The starting design is a 75-residue minibinder set against a putative quinol monooxygenase from Sphingomonadales.

Target sequence: MAALGKIMEEEHPHYGLIGQIIAQPGQRAALAAILTESRARMPGNFVYLVGEDTANPDALWVVELWADRQAHAASLDLPQVAAAIDRGRPLIAGFGTRAEFTPVIDAPA

Starting design: REEIERLFREAERRAEEIARREGFSPEEIRRVISLFRIVYYVLYENGIGSFVSDLPSLIRMFEQILESYKRRRAQ

A model of the two together, with the target as the first chain:
């Protein structure tokens, strides 16, 4: 089908990011909702994952895969992303681990 | 280490079934599973694999990845 041809172009992420966000007490679920709601339609984004930490009830993990570093940087200027940052800021108590990486594509199992 | 790989293989089979049920082609399934694998192993390599340490958690993670793929595809 024609859709397969379109998918084959620019199919690989070349920039990855992991970050931990610490929510204010009792606010983790609300913060997670804001983070996931606002990340739709981000050009160059392959993955945007929000997970709840199993040990710290206030901690969230965010994992992102992007076409390249520039696509991630540009996403911060998207209106819906900027709005989510503003809405989420009062719910954030702090930040934890942050790491950048280059995804390994087609690695053998 | 073997347990981590075994868990992912179980989740991978389930994820492929989910994508197939939603109408994705074999090639699309391979691409989204590749993203799933990247994320799973990078979480483990960074010492935070605990929040995806059982099958239900991994499937929830896959569903988020699949939604990201759908959004990118749909524009």
């Amino acid at each position: 089908m024609a859709a397969l041809g379109k998918i084959m172009e620019e199919e690989h992420p070349h920039y990855g990011l992991i970050g931990q966000i610490i929510a204010q007490p009792g606010q983790r679920a609300a913060l997670a909702a804001i983070l996931t709601e606002s990340r739709a339609r981000m050009p160059g984004n392959f993955v945007y994952l929000v997970g709840e930490d199993t040990a710290n009830p206030d901690a969230l993990w965010v994992v992102e895969l992007w076409a390249d570093r520039q696509a991630h940087a540009a996403s911060l200027d998207l209106p819906q992303v900027a709005a989510a940052i503003d809405r989420g800021r009062p719910l954030i108590a702090g930040f934890g681990t942050r790491a950048e990486f280059t995804p390994v594509i087609d690695a053998p199992a | 280490r073997e347990e981590i790989e075994r868990l992912f293989r179980e989740a991978e089979r389930r994820a492929e079934e989910i994508a197939r049920r939603e109408g994705f082609s074999p090639e699309e399934i391979r691409r989204v599973i590749s993203l799933f694998r990247i994320v799973y192993y990078v979480l483990y390599e960074n010492g935070i694999g605990s929040f995806v340490s059982d099958l239900p958690s991994l499937i929830r993670m896959f569903e988020q990845i699949l939604e990201s793929y759908k959004r990118r595809r749909a524009q």

The binder's second and third helices lie across the target's strands. From helix 2, L35, I38, V39 and V42 cover a hydrophobic surface that includes target F46, V47, V63, L65 and F101. The loop that follows reaches target W61, and helix 3 runs along target F46 through V50.

Every structure and outcome here is computed, with nothing measured in a laboratory. The working design is the best so far, and each new design is built from it and compared with it.

## Design 1

Binder N46, in helix 2, rests on target I18. Q64, in helix 3, meets target L49 and hydrogen-bonds to the V50 backbone. Is N46S/Q64N an improvement?

Prediction: No, a step backward. S46 has no lasting contact, and N64 only grazes target R39 and Y48. Both remain polar but are shorter, probably too short to reach the old partners.

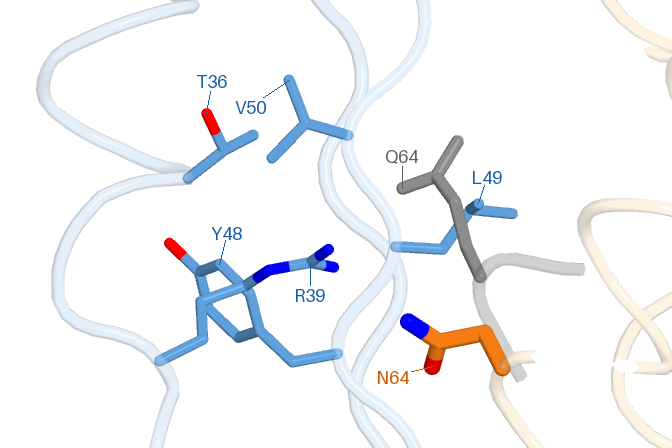
Q64N near target R39, Y48, L49 and V50, with the old side chain gray, the new one orange and target residues blue. Each close-up shows one of several predicted models, with close polar atoms joined by dashes; a bond that most other predictions lack is treated as absent in the text.

## Design 2

Binder V42 sits against target I18 and F101, I65 lies on target V47, and the terminal Q75 brushes target R41. True or false: V42F/I65Y/Q75W changes binding very little.

Prediction: False; binding deteriorates sharply. No reliable bound arrangement emerges, so there are no new contacts to read. Aromatic rings may crowd the interface at 42 or 65, but their effects cannot be separated.

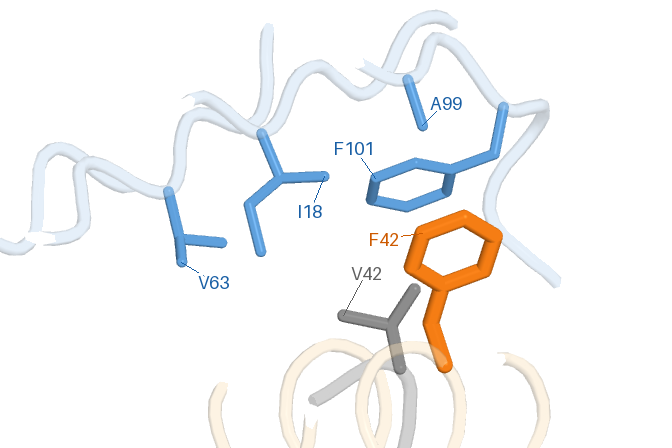
V42F beside target I18, V63, A99 and F101.

## Design 3

Binder L43, in helix 2, only just reaches target V63. Does L43Y make the binder stickier?

Prediction: No, less sticky. The tyrosine finds no steady partner. A rigid ring probably fits poorly here, even though leucine makes so little contact.

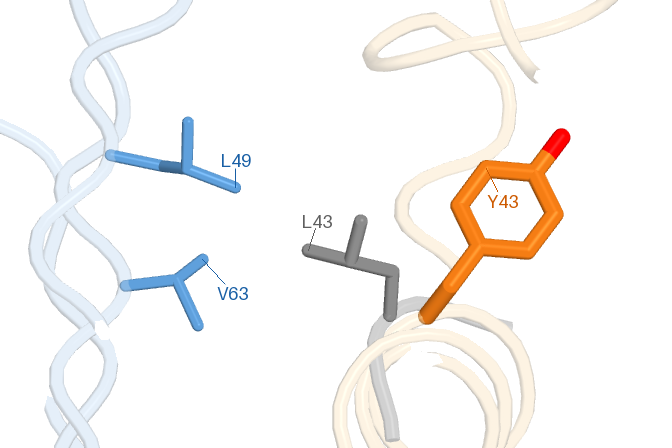
L43Y with target L49 and V63.

## Design 4

In helix 2, L35 nestles against target P13, F46 and V47, and V42 against target I18 and F101. Is L35M/V42M worth pursuing?

Prediction: Not for binding, which is essentially unchanged. Both methionines keep the old partners, while binder I65 adds target L49 and S68 adds target V47. Flexible hydrophobic chains can apparently adapt to both sites. We keep the starting design.

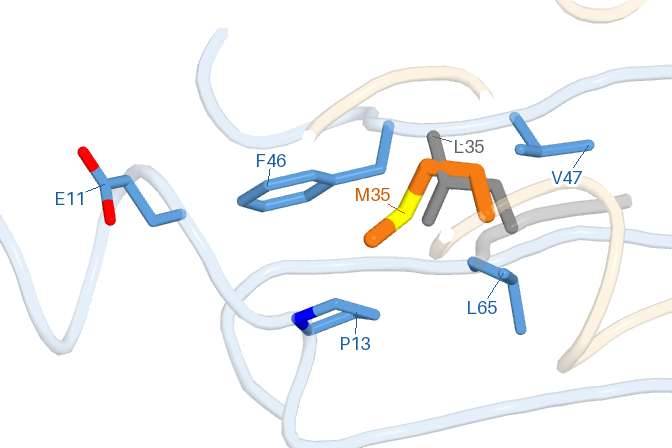
L35M among target P13, F46, V47 and L65.

## Design 5

Binder S34, in helix 2, skims target D106. In the loop, I48 touches target I18 and W61, while V52 has no steady partner. Is S34R/I48V/V52I enhancing, neutral or detrimental for affinity?

Prediction: Enhancing. R34 lies against target H12 and hydrogen-bonds to it, V48 keeps only target W61, and I52 stays unengaged. Binder S50 also settles against target T54. The loop may sit better, though no single substitution can take the credit. This becomes the working design.

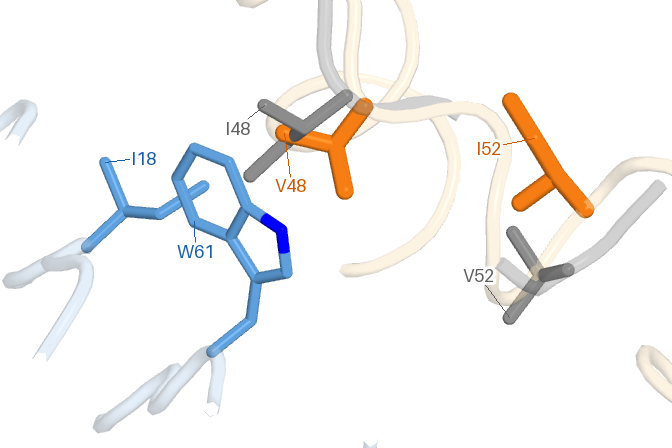
I48V/V52I with target I18 and W61.

## Design 6

The binder's loop residue F51 now spreads over target L49, V50, G51 and W61. Does F51L impair binding?

Prediction: No, it improves binding. Leucine keeps target G51 and W61, and binder Q64 regains its hydrogen bond to the target V50 backbone, although R31 slips off target E11. A smaller hydrophobe plausibly lets the neighboring helix seat more closely. We carry F51L forward.

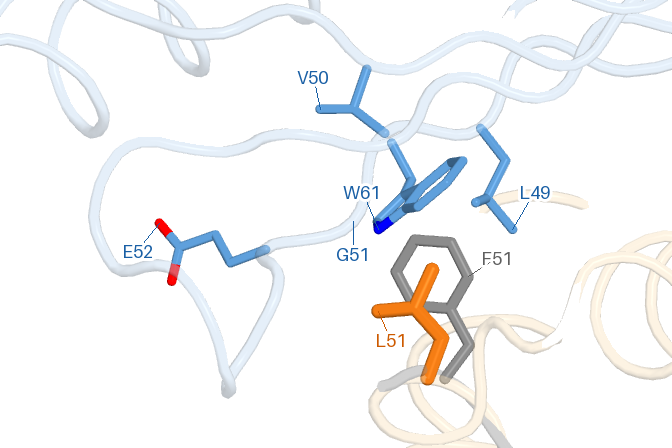
F51L beside target L49, V50, G51 and W61.

## Design 7

Binder L35 contacts target P13, F46 and V47, Y41 in the same helix touches target P108, and Q75 brushes target R41. Does L35F/Y41W/Q75W improve on the working design?

Prediction: No, it loses ground. F35 keeps the same partners and W75 leans on target R41, but W41 makes no lasting contact. Binder S68 gains target V47 while V39 loses it, so the added bulk may displace helix 2.

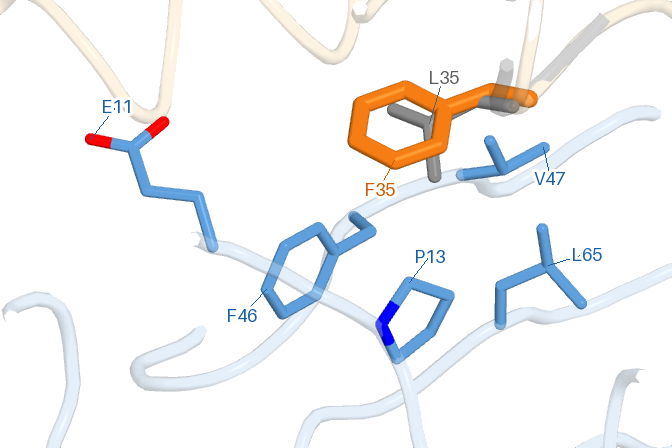
L35F among target P13, F46, V47 and L65.

## Design 8

In helix 2, R30 has no regular partner and N46 rests on target I18. True or false: R30E/N46H changes binding very little.

Prediction: True. E30 remains unengaged, which may explain why the charge reversal is tolerated. H46 keeps target I18 and adds A99, while binder Y41 loses target P108. Neither substitution is kept.

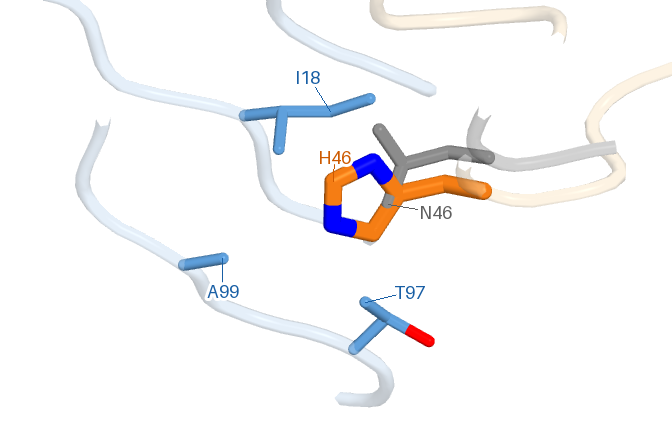
N46H near target I18, T97 and A99.

## Design 9

In helix 3, I65 lies on target V47, and R71 rests against target R39 and hydrogen-bonds to its backbone. Beyond them, Q75 grazes target R41. Does I65W/R71D/Q75W make the binder stickier?

Prediction: No, far less sticky, and the binder cannot be placed with confidence. Aspartate cannot donate arginine's hydrogen bond, and tryptophan may overfill position 65. The latter would echo design 2, though both designs also carry Q75W.

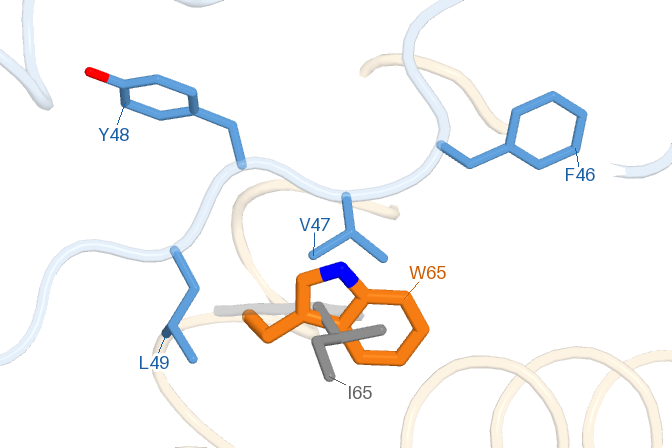
I65W beside target F46, V47, Y48 and L49.

## Design 10

Binder R34, in helix 2, currently lies against target H12 and I105. Is the reversion R34S worth pursuing?

Prediction: Not for binding; it stays about level. Serine gives up both contacts at no clear cost, so the gain in design 5 probably owes more to its loop substitutions. R34 stays in the working design.

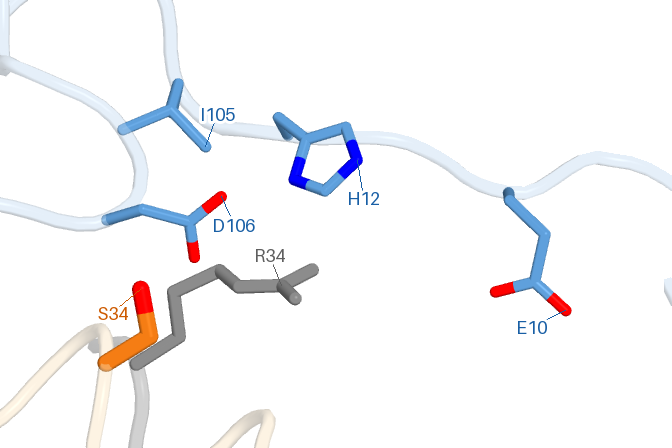
R34S near target H12, I105 and D106.

## Design 11

The binder's first residue, R1, skims target A109, while R72 in helix 3 lies on target F46. Is R1W/R72Q enhancing, neutral or detrimental?

Prediction: Detrimental. W1 finds no partner, and Q72 trades target F46 for a hydrogen bond to the target M42 backbone. Arginine's long chain and flat, charged tip suit an aromatic ring, and the new bond may not repay their loss.

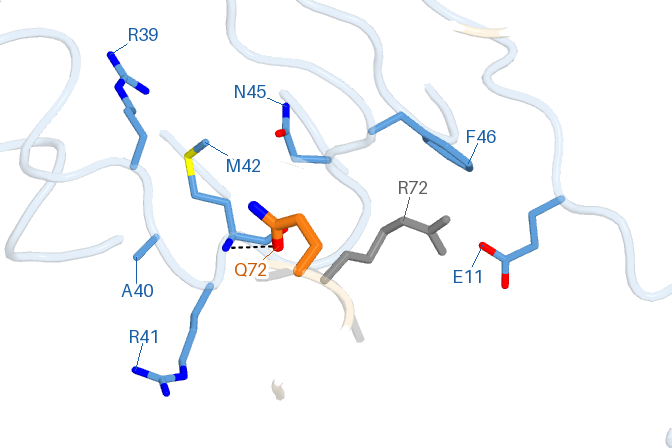
R72Q with target R41, M42, N45 and F46.

## Design 12

Binder R30 is unengaged, S50 in the loop touches target T54, and R72 covers target F46. Does R30K/S50A/R72A impair binding?

Prediction: Yes, binding is impaired. K30 barely reaches target A109, A50 only grazes target D53 and T54, and A72 merely brushes target N45. Leaving target F46 is again a plausible cost, as is removing serine's hydroxyl beside a polar loop.

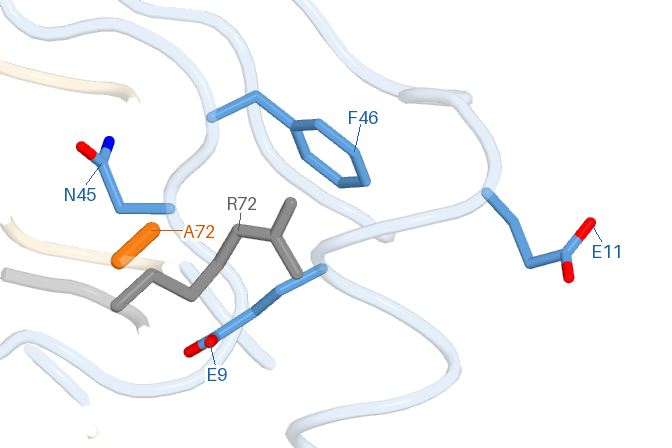
R72A near target N45 and F46.

## Design 13

Binder L51 sits in the loop against target G51 and W61. Is L51Q an improvement?

Prediction: No, a setback. Glutamine hydrogen-bonds to the target E52 backbone but abandons both old partners. Binder R31 regains target E11, while Y41 loses target P108 and Q64 loses its backbone bond. The surface by target W61 seems to need a hydrophobe.

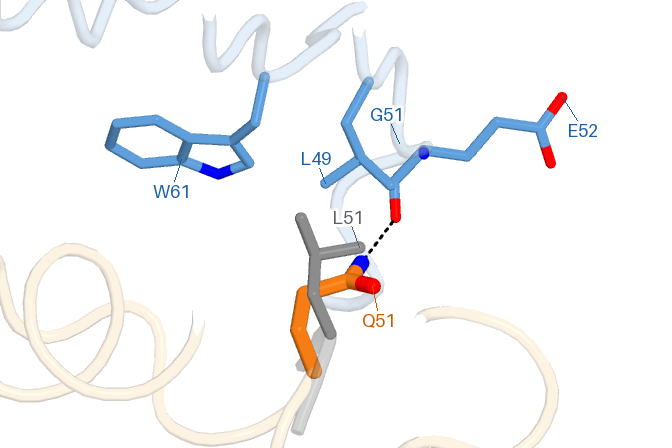
L51Q beside target G51, E52 and W61.

## Design 14

V42 in helix 2 meets target I18 and F101, and M61 in helix 3 meets target L49. True or false: V42A/M61V changes binding very little.

Prediction: False; binding improves. A42 keeps only target F101, and V61 holds target L49. Binder S50 now touches and hydrogen-bonds to target D53, and R34 renews its bond to target H12, although Y41 leaves target P108. Together, the smaller side chains may let the binder settle closer. Both join the working design.

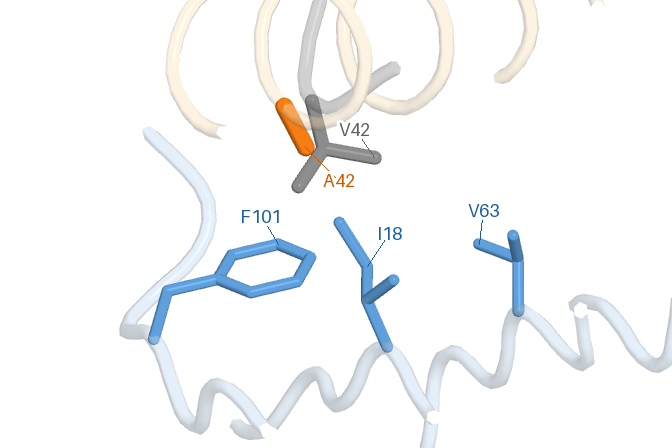
V42A with target I18, V63 and F101.

## Design 15

Binder L51 touches target G51 and W61. In helix 3, I65 and S68 share target V47, and S68 hydrogen-bonds to the target Y48 backbone. Does L51M/I65V/S68T make the binder stickier?

Prediction: No, much less sticky. All three keep their contacts, and T68 even adds target F46. Binder S50 loses its bond to target D53, but the contacts do little to explain so large a drop.

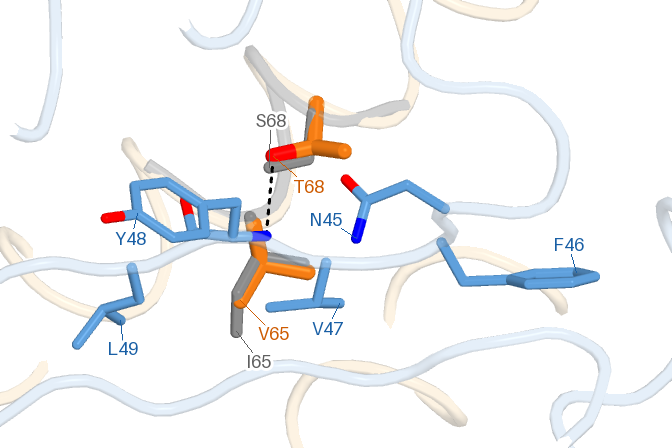
S68T and I65V along target F46, V47, Y48 and L49.

## Design 16

Binder L43 now rests on target V63, Q64 meets target L49 and bonds to the V50 backbone, and R72 covers target F46. Is L43F/Q64K/R72T worth pursuing?

Prediction: No, it binds far worse. F43 keeps target V63 and K64 keeps target L49, but the backbone bond disappears and T72 only brushes target N45. Binder V39 also leaves target V47, and S50 leaves target D53. Several modest losses may be adding up.

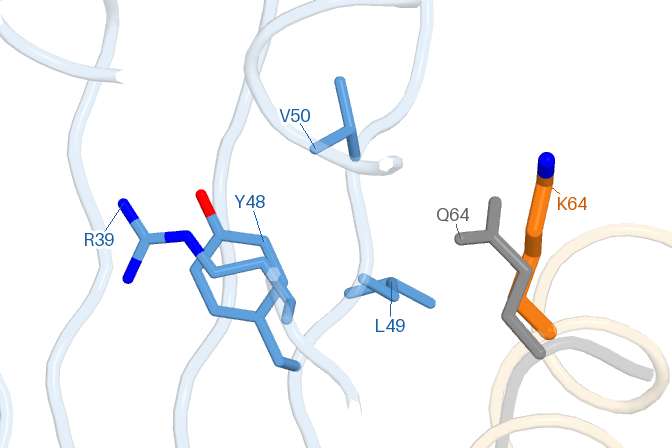
Q64K near target Y48, L49 and V50.

## Design 17

Binder I59, in helix 3, has no steady contact with the target. Is I59M enhancing, neutral or detrimental?

Prediction: Neutral. Methionine is equally unengaged, although binder R71 picks up a hydrogen bond to the target R39 backbone. Exchanging hydrophobes away from the interface probably matters little, and I59 stays.

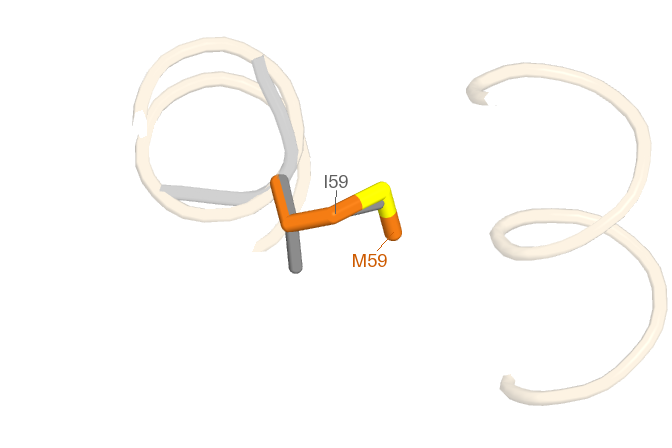
I59M, with no target residue close enough to be drawn.

## What does this target want?

The best overall is design 14, which carries S34R/V42A/I48V/F51L/V52I/M61V. It is predicted to bind far better than the start, with a confidently modelled interface.

Final design: REEIERLFREAERRAEEIARREGFSPEEIRRVIRLFRIVYYALYENGVGSLISDLPSLIRVFEQILESYKRRRAQ

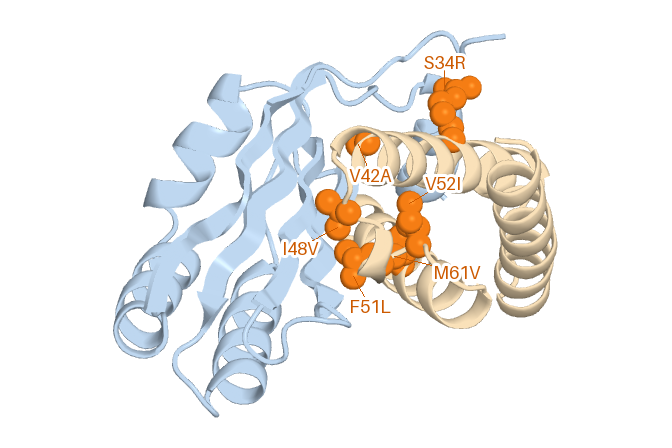
The final complex, with the target pale blue, the binder pale orange and side chains that differ from the start as orange spheres.

The predictions favor aliphatic side chains over the target's hydrophobic strands: binder L35, I38, V39 and L43 from helix 2, and I65 from helix 3. They also favor modest size, with alanine at 42 paired with valine at 61, and valine at 48 and leucine at 51 against target W61. Position 51 gives the clearest lesson, since leucine outperforms phenylalanine and glutamine in single substitutions.

Around this core, the favored design keeps binder S50 bonded to target D53, Q64 and S68 bonded to the target's backbone, and R72 on target F46. Every design that replaces Q64 or R72 is predicted to bind worse, though always with other substitutions present. Positions 30, 34 and 59 appear more forgiving.

The predictions argue against aromatic rings at 43 and, less cleanly, at 42 and 65, and against giving up hydrophobic packing for an isolated hydrogen bond. On this target they favor a close, uncrowded fit over added bulk.